The target was the killer suppression protein HigA from Alphaproteobacteria: MELSFANAAIEKLCSNEREMKRRYGNDGARKLKTRLSELDAADRVGDLAAGNPHQLTGDLAGQYSLRLNGGNRLILAPVPPVPRAEDGSIAWAMVEHVMIMEIGDYHD

The starting binder was a nanobody (VHH): QVQLQESGGGLVQAGGSLRLSCVASGRTSSDDAVVWFRQAPGKERKFVAAIGGDRITYAESVKGRFTISRDNAKNTVHLQMNSLKPEDTAVYYCHSEEGYSDDDYWGKGTQVTVSS

A model of the two together, with the target as the first chain:
Amino acid sequence: MELSFANAAIEKLCSNEREMKRRYGNDGARKLKTRLSELDAADRVGDLAAGNPHQLTGDLAGQYSLRLNGGNRLILAPVPPVPRAEDGSIAWAMVEHVMIMEIGDYHD
Amino acid sequence: QVQLQESGGGLVQAGGSLRLSCVASGRTSSDDAVVWFRQAPGKERKFVAAIGGDRITYAESVKGRFTISRDNAKNTVHLQMNSLKPEDTAVYYCHSEEGYSDDDYWGKGTQVTVSS
């Protein structure tokens, strides 16, 4: 699917394996590369199989989470136009363009 | 703890087929994701296919040629590889991820060699 990045630092991290390894080690870099490859290969968010893919609630409602190494997460937002169900909720299964919002330890 | 064992690799002519198996032992769940990677000589490991629950993802280079499936009764994930090409030559690894924990597991790999 199509990927966008919230800022230049995230874009650099996602495009530079040396930077991934420096930040997360060899295993963390491998995991992040895997999630990025799965995102690139999938047509829609509903196709994502690994990394416990799920939508977030509460303060992070409207965002989506993929597991990385340890407590690290890859946090996604849908890029407009946003597909919606009849009840007005995001139809995540039909989302074809995501923005990578954050990469890091967001879970305790 | 989970242990993974790949099997089914070998030498095959271009256009041929192989069926890889990844057998898990220990504590497993049908919600665990299993990911196939491959590593060609001198190259990095690359994503091939993933299955988690009922969801399936393929790398673009293998779509329409490879099929991933799971037999939960045997704790086995299969990778059916059809229309094989020399560029598919690699060591194939399976990797298991638990849906709700940091635990992940790797197999030892199985060699696939596709001759022209």

The site comprised a helical face, including target K31, T34, R35 and E38, a loop around target A49 and A50, and a strand bearing target R67. Residues are numbered sequentially along each chain, without an antibody scheme. Every structure, gain, loss and neutral result here was computed, not measured. Each trial modified the parent sequence, meaning the best design so far.

The first trial was S101T, which I'd call neutral for predicted binding. Serine and threonine at this CDR3 position both only grazed target R67, so the extra methyl group apparently added little. The starting sequence remained the parent.

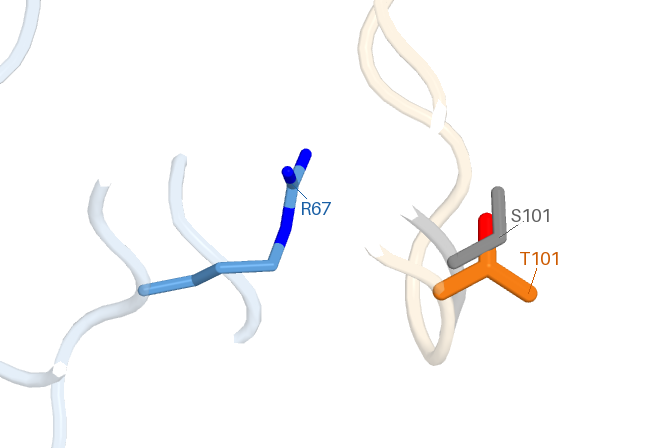
S101T beside target R67, with the old side chain gray, the new one orange and target residues blue. Only one of the repeated predictions is pictured each time, with dashes for its possible hydrogen bonds; some don't hold up in repeat predictions, and the text doesn't count them.

The predicted effect of E97S with E98K on affinity was severely detrimental. In CDR3, binder E97 had formed salt bridges with target K31 and R35, while binder E98 merely brushed target R67. The variant could not be placed reliably on the target. Removing two acids and adding a base plausibly suited this positive patch poorly, though the trial could not separate the swaps. Both were dropped.

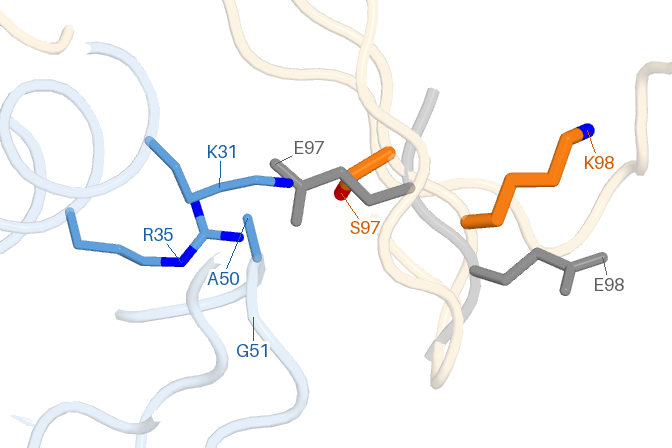
E97S and E98K with target K31, R35, A50 and G51.

Following S29F, predicted affinity stayed near that of the parent sequence. Neither the small serine nor the aromatic phenylalanine at this CDR1 position made lasting contact with the target, and the swap was not kept.

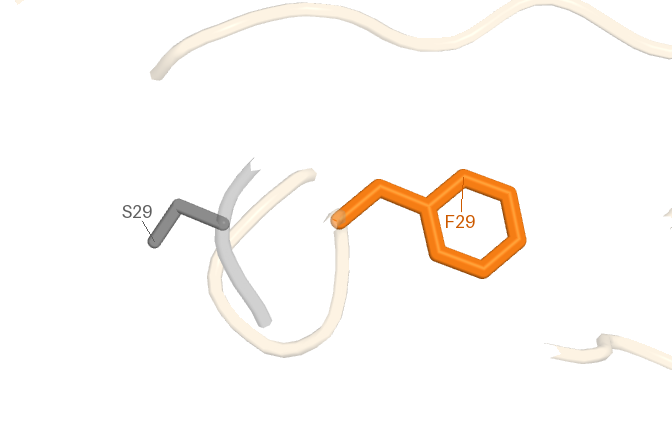
S29F, with no target residue near enough to be drawn.

I'd call Y100N neutral for modelled binding. Both side chains only skimmed target R67. Elsewhere, binder D102 gained a hydrogen bond to the backbone of target G70, binder T57 lost its packing against target A41, and one like-charge pairing gave way to another. These shifts may have cancelled out, and the parent sequence stood.

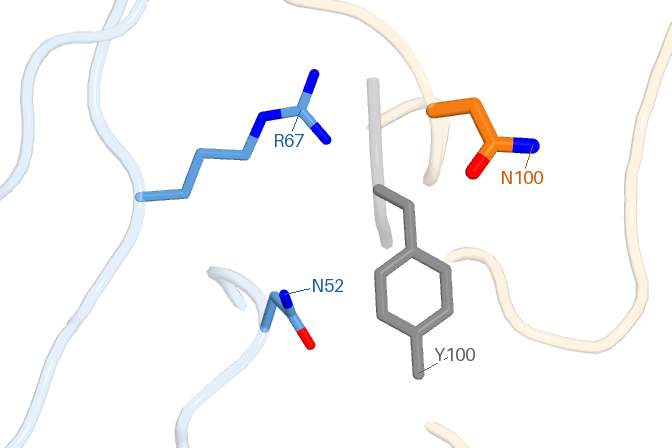
Y100N with target N52 and R67.

The expected effect of the binder swap A50P on affinity was strongly detrimental. This CDR2 alanine had made only glancing contact with target E38 and A49, yet the proline variant had no dependable binding pose. Such faint contacts did not explain the loss; proline may have distorted the backbone supporting CDR2. Alanine stayed.

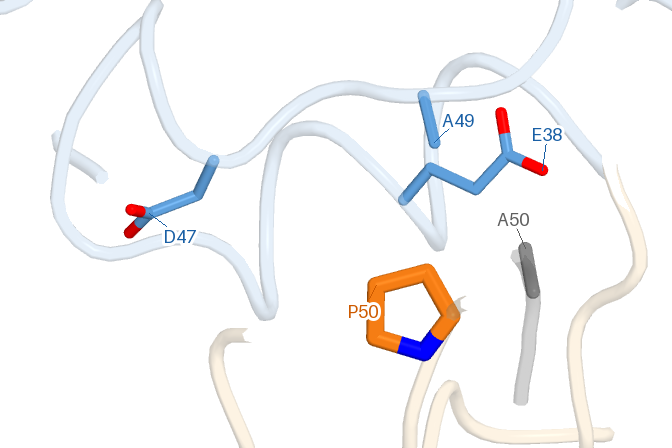
Binder A50P with target E38, D47 and A49.

After E97M, predicted affinity fell far below that of the parent sequence. Methionine is long like glutamate but uncharged, so it could not replace the salt bridges to target K31 and R35, and no convincing complex emerged. Together with the earlier serine variant, this suggested that binder position 97 needed its negative charge. The swap was discarded.

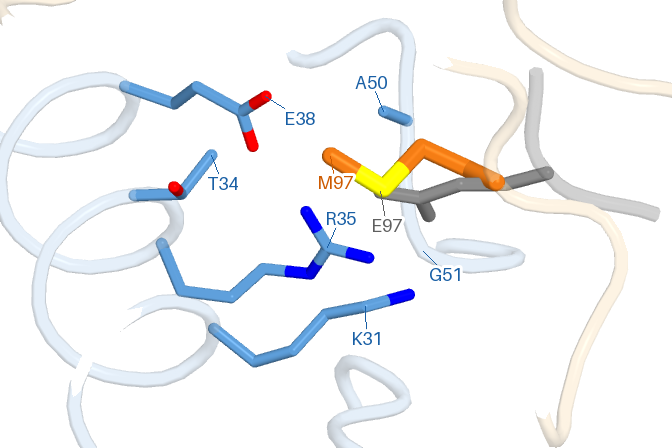
E97M with target K31, T34, R35, E38, A50 and G51.

I'd call V35L a winner for predicted binding. In CDR1, valine had scarcely reached target E38 and A50, whereas leucine packed against target A50. Binder T57 also gained packing and a hydrogen bond with target E38, and binder R45 no longer sat near the similarly charged target R30. The longer hydrophobic side chain probably filled a gap beside the target loop. This variant became the parent sequence.

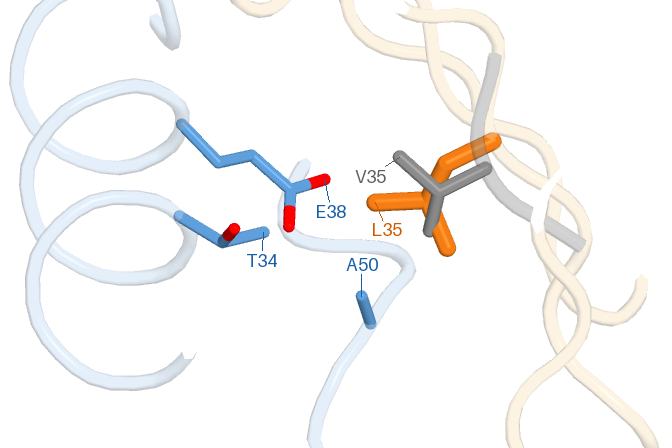
V35L with target T34, E38 and A50.

For D102Q, no appreciable effect on affinity was expected. The aspartate had formed a salt bridge with target R67 and rested against target G70; glutamine only brushed target N69. Binder F47 gained packing on target A41, while binder K63 lost its hydrogen bond to that residue's backbone. The salt bridge thus seemed dispensable, but the swap was not retained.

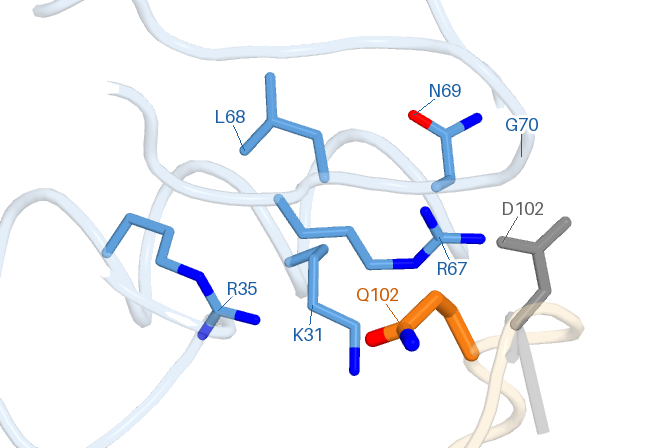
D102Q with target K31, R35 and R67 through G70.

Following E98D with S101T, predicted affinity increased over the parent sequence. Neither acid at binder position 98 held a steady target contact, and binder position 101 kept its backbone hydrogen bond to target R67. The only new contact was binder F47 against target A41, so the swapped residues' own contacts did not explain the gain. Both swaps were carried forward.

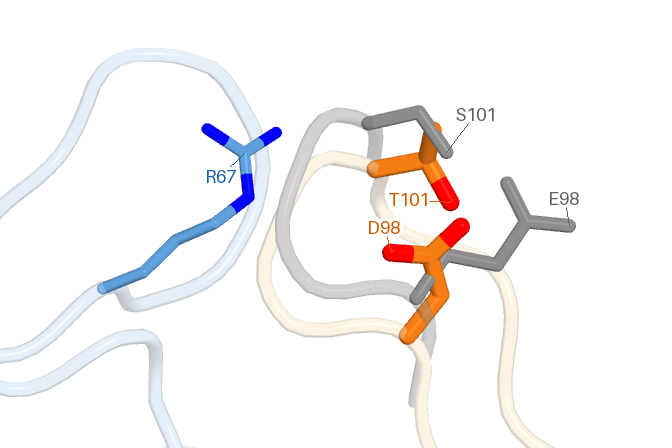
E98D and S101T with target R67.

I'd call L35G with D104M a heavy loser for predicted binding. Binder L35 had packed against target A50, and binder D104 had formed a salt bridge with target K31. With both replaced, the nanobody found no reliable position. Lost hydrophobic bulk, lost charge or both could have been responsible, and the pair was rejected.

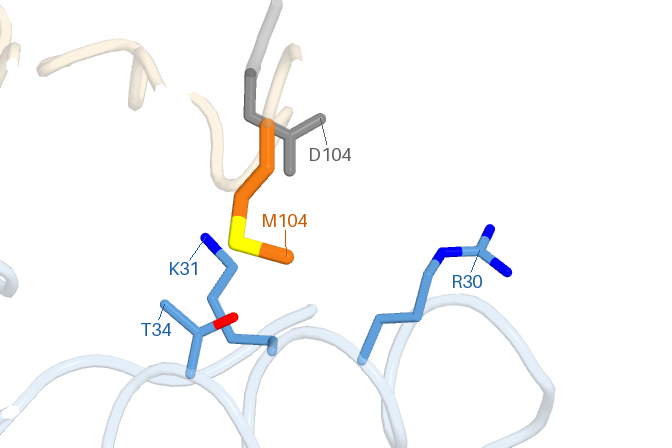
D104M with target R30, K31 and T34.

The computed effect of A59G on affinity was negligible. Both residues at this CDR2 position lay just within reach of target A41, suggesting that the methyl group contributed little. The parent sequence was unchanged.

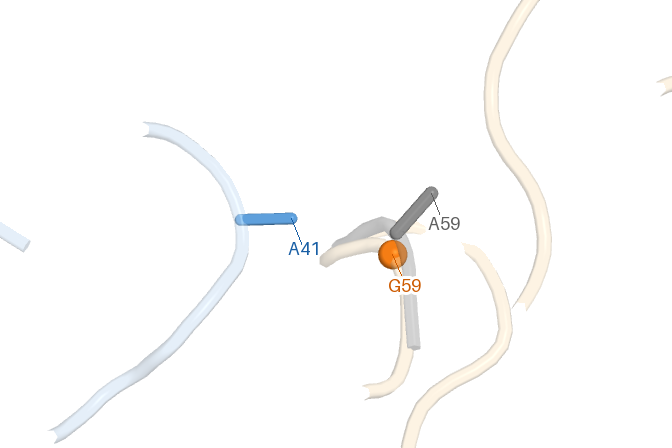
A59G with target A41.

With Y100K, predicted affinity was maintained. Tyrosine had lightly touched target N52 and R67, and lysine touched only the latter, just as lightly. The position seemed too peripheral for the added positive charge to matter, and tyrosine stayed.

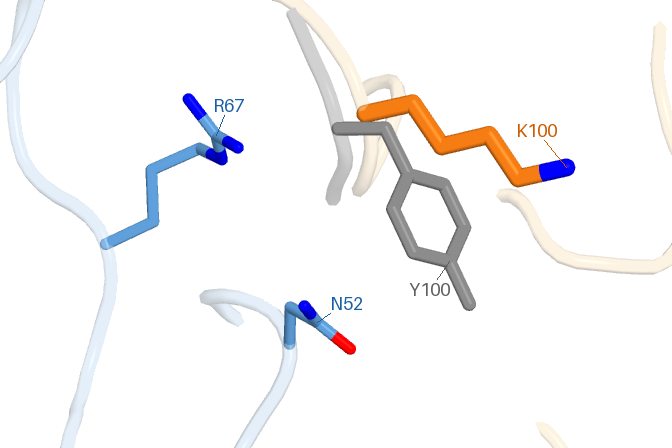
Y100K with target N52 and R67.

I'd call the reversion T101S neutral for expected binding. The hydrogen bond to target R67 survived, as suits a bond made by the binder's backbone. Since this variant still carried D98, it pointed to E98D as the likelier source of the earlier paired gain, perhaps through the shape of CDR3. The parent sequence kept T101.

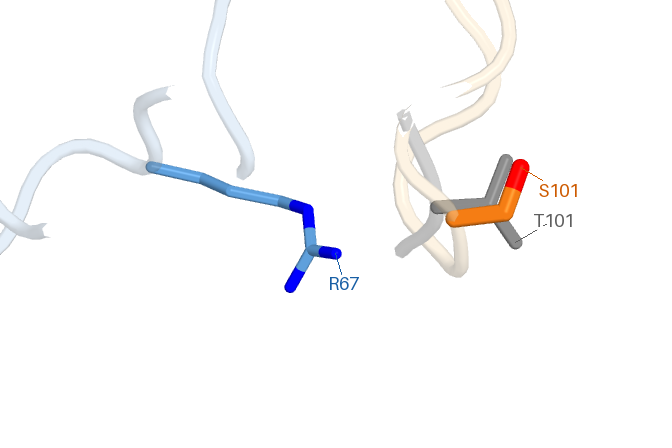
T101S with target R67.

The predicted effect of A33I with T57N on affinity was detrimental. In CDR1, isoleucine extended alanine's packing on target A50 to target A49. In CDR2, asparagine kept the hydrogen bond to target E38 and the packing on target A42, but stopped packing on target E38 and A41, and traded a hydrogen bond to the backbone of target D47 for packing. Binder R55 also lost its packing on target L48. A looser CDR2 fit may have outweighed new contacts from binder F47 and W106, although neither swap was tested alone. Neither was kept.

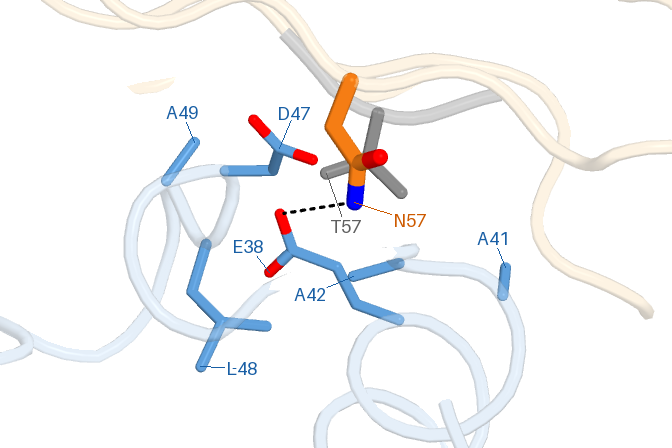
T57N with target E38, A41, A42 and D47 through A49.

Following I51D with Y100R, predicted affinity dropped sharply. Binder position 51 still grazed target A49, and position 100 still grazed target R67. Despite some gains elsewhere, however, binder A33 lost its packing on target A50, as did binder R55 on target L48 and A49. Binder position 100 had tolerated asparagine and lysine, so I would suspect the aspartate, which put a charge where nanobodies usually bury a hydrophobic residue. That swap was not isolated, and both were dropped.

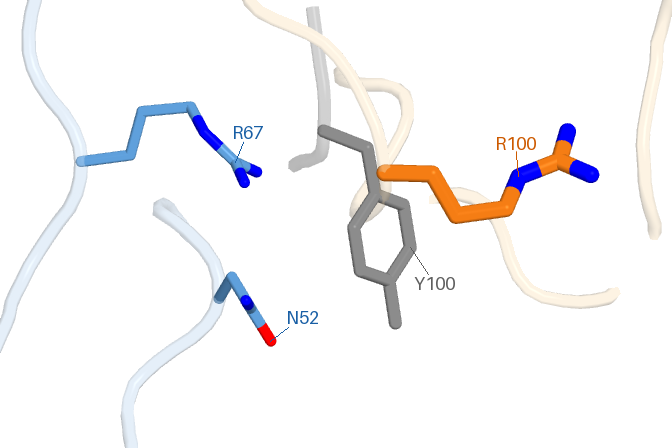
Y100R with target N52 and R67.

I'd call D102W a loser for predicted binding. Aspartate had made a salt bridge with target R67, packed on target N69 and hydrogen-bonded to the backbone of target G70. Tryptophan instead lay against target G51 and R67, and binder T101 lost its backbone hydrogen bond to that arginine. Because uncharged glutamine had been tolerated, bulk seemed a likelier cause than lost charge. Aspartate stayed.

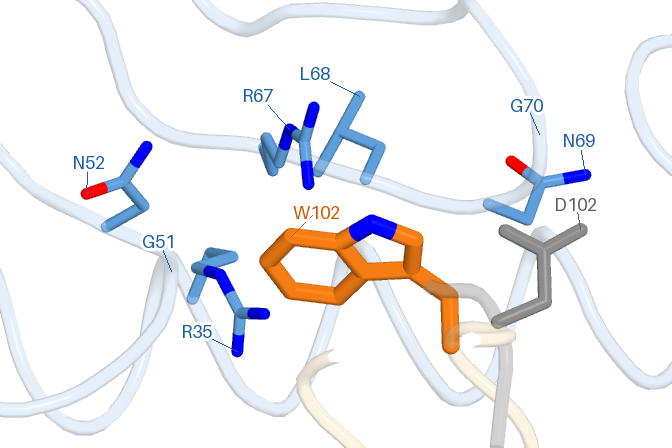
D102W with target R35, G51, N52 and R67 through G70.

The best design overall carried V35L, E98D and S101T. It was predicted to bind far better than the start, with moderate confidence in its modelled interface. Its sequence was: QVQLQESGGGLVQAGGSLRLSCVASGRTSSDDAVLWFRQAPGKERKFVAAIGGDRITYAESVKGRFTISRDNAKNTVHLQMNSLKPEDTAVYYCHSEDGYTDDDYWGKGTQVTVSS

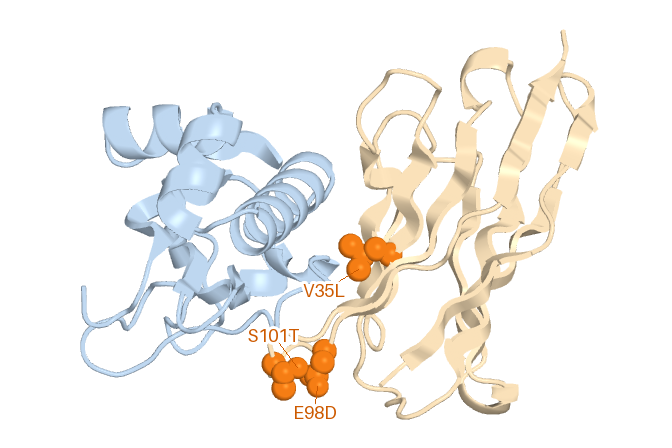
The final complex, with the target pale blue, the binder pale orange and the side chains changed by V35L, E98D and S101T as orange spheres.

Against this target, the predictions favored an acidic CDR3 facing the basic helix, with binder E97 paired to target R35 and binder D104 to target K31; the evidence was clearest for E97. They also favored close packing on the target's L48 to A50 loop, supplied by leucine at binder position 35 alongside binder A33 and R55. Binder T57 offered both a hydrogen bond and packing to target E38. In the binder framework, aromatic F37 and F47 covered the helix, while E44 and K63 paired with target K33 and D43, though none of these was varied. Near target R67, the predictions favored a backbone hydrogen bond from binder position 101 and a modest polar residue at 102, with aspartate at 98 apparently helping indirectly. Binder positions 29, 59 and 100 tolerated the single swaps tried. The binder changes to avoid were removing the charge at 97, proline at 50 and tryptophan at 102, along with the pairs L35G with D104M, A33I with T57N, and I51D with Y100R.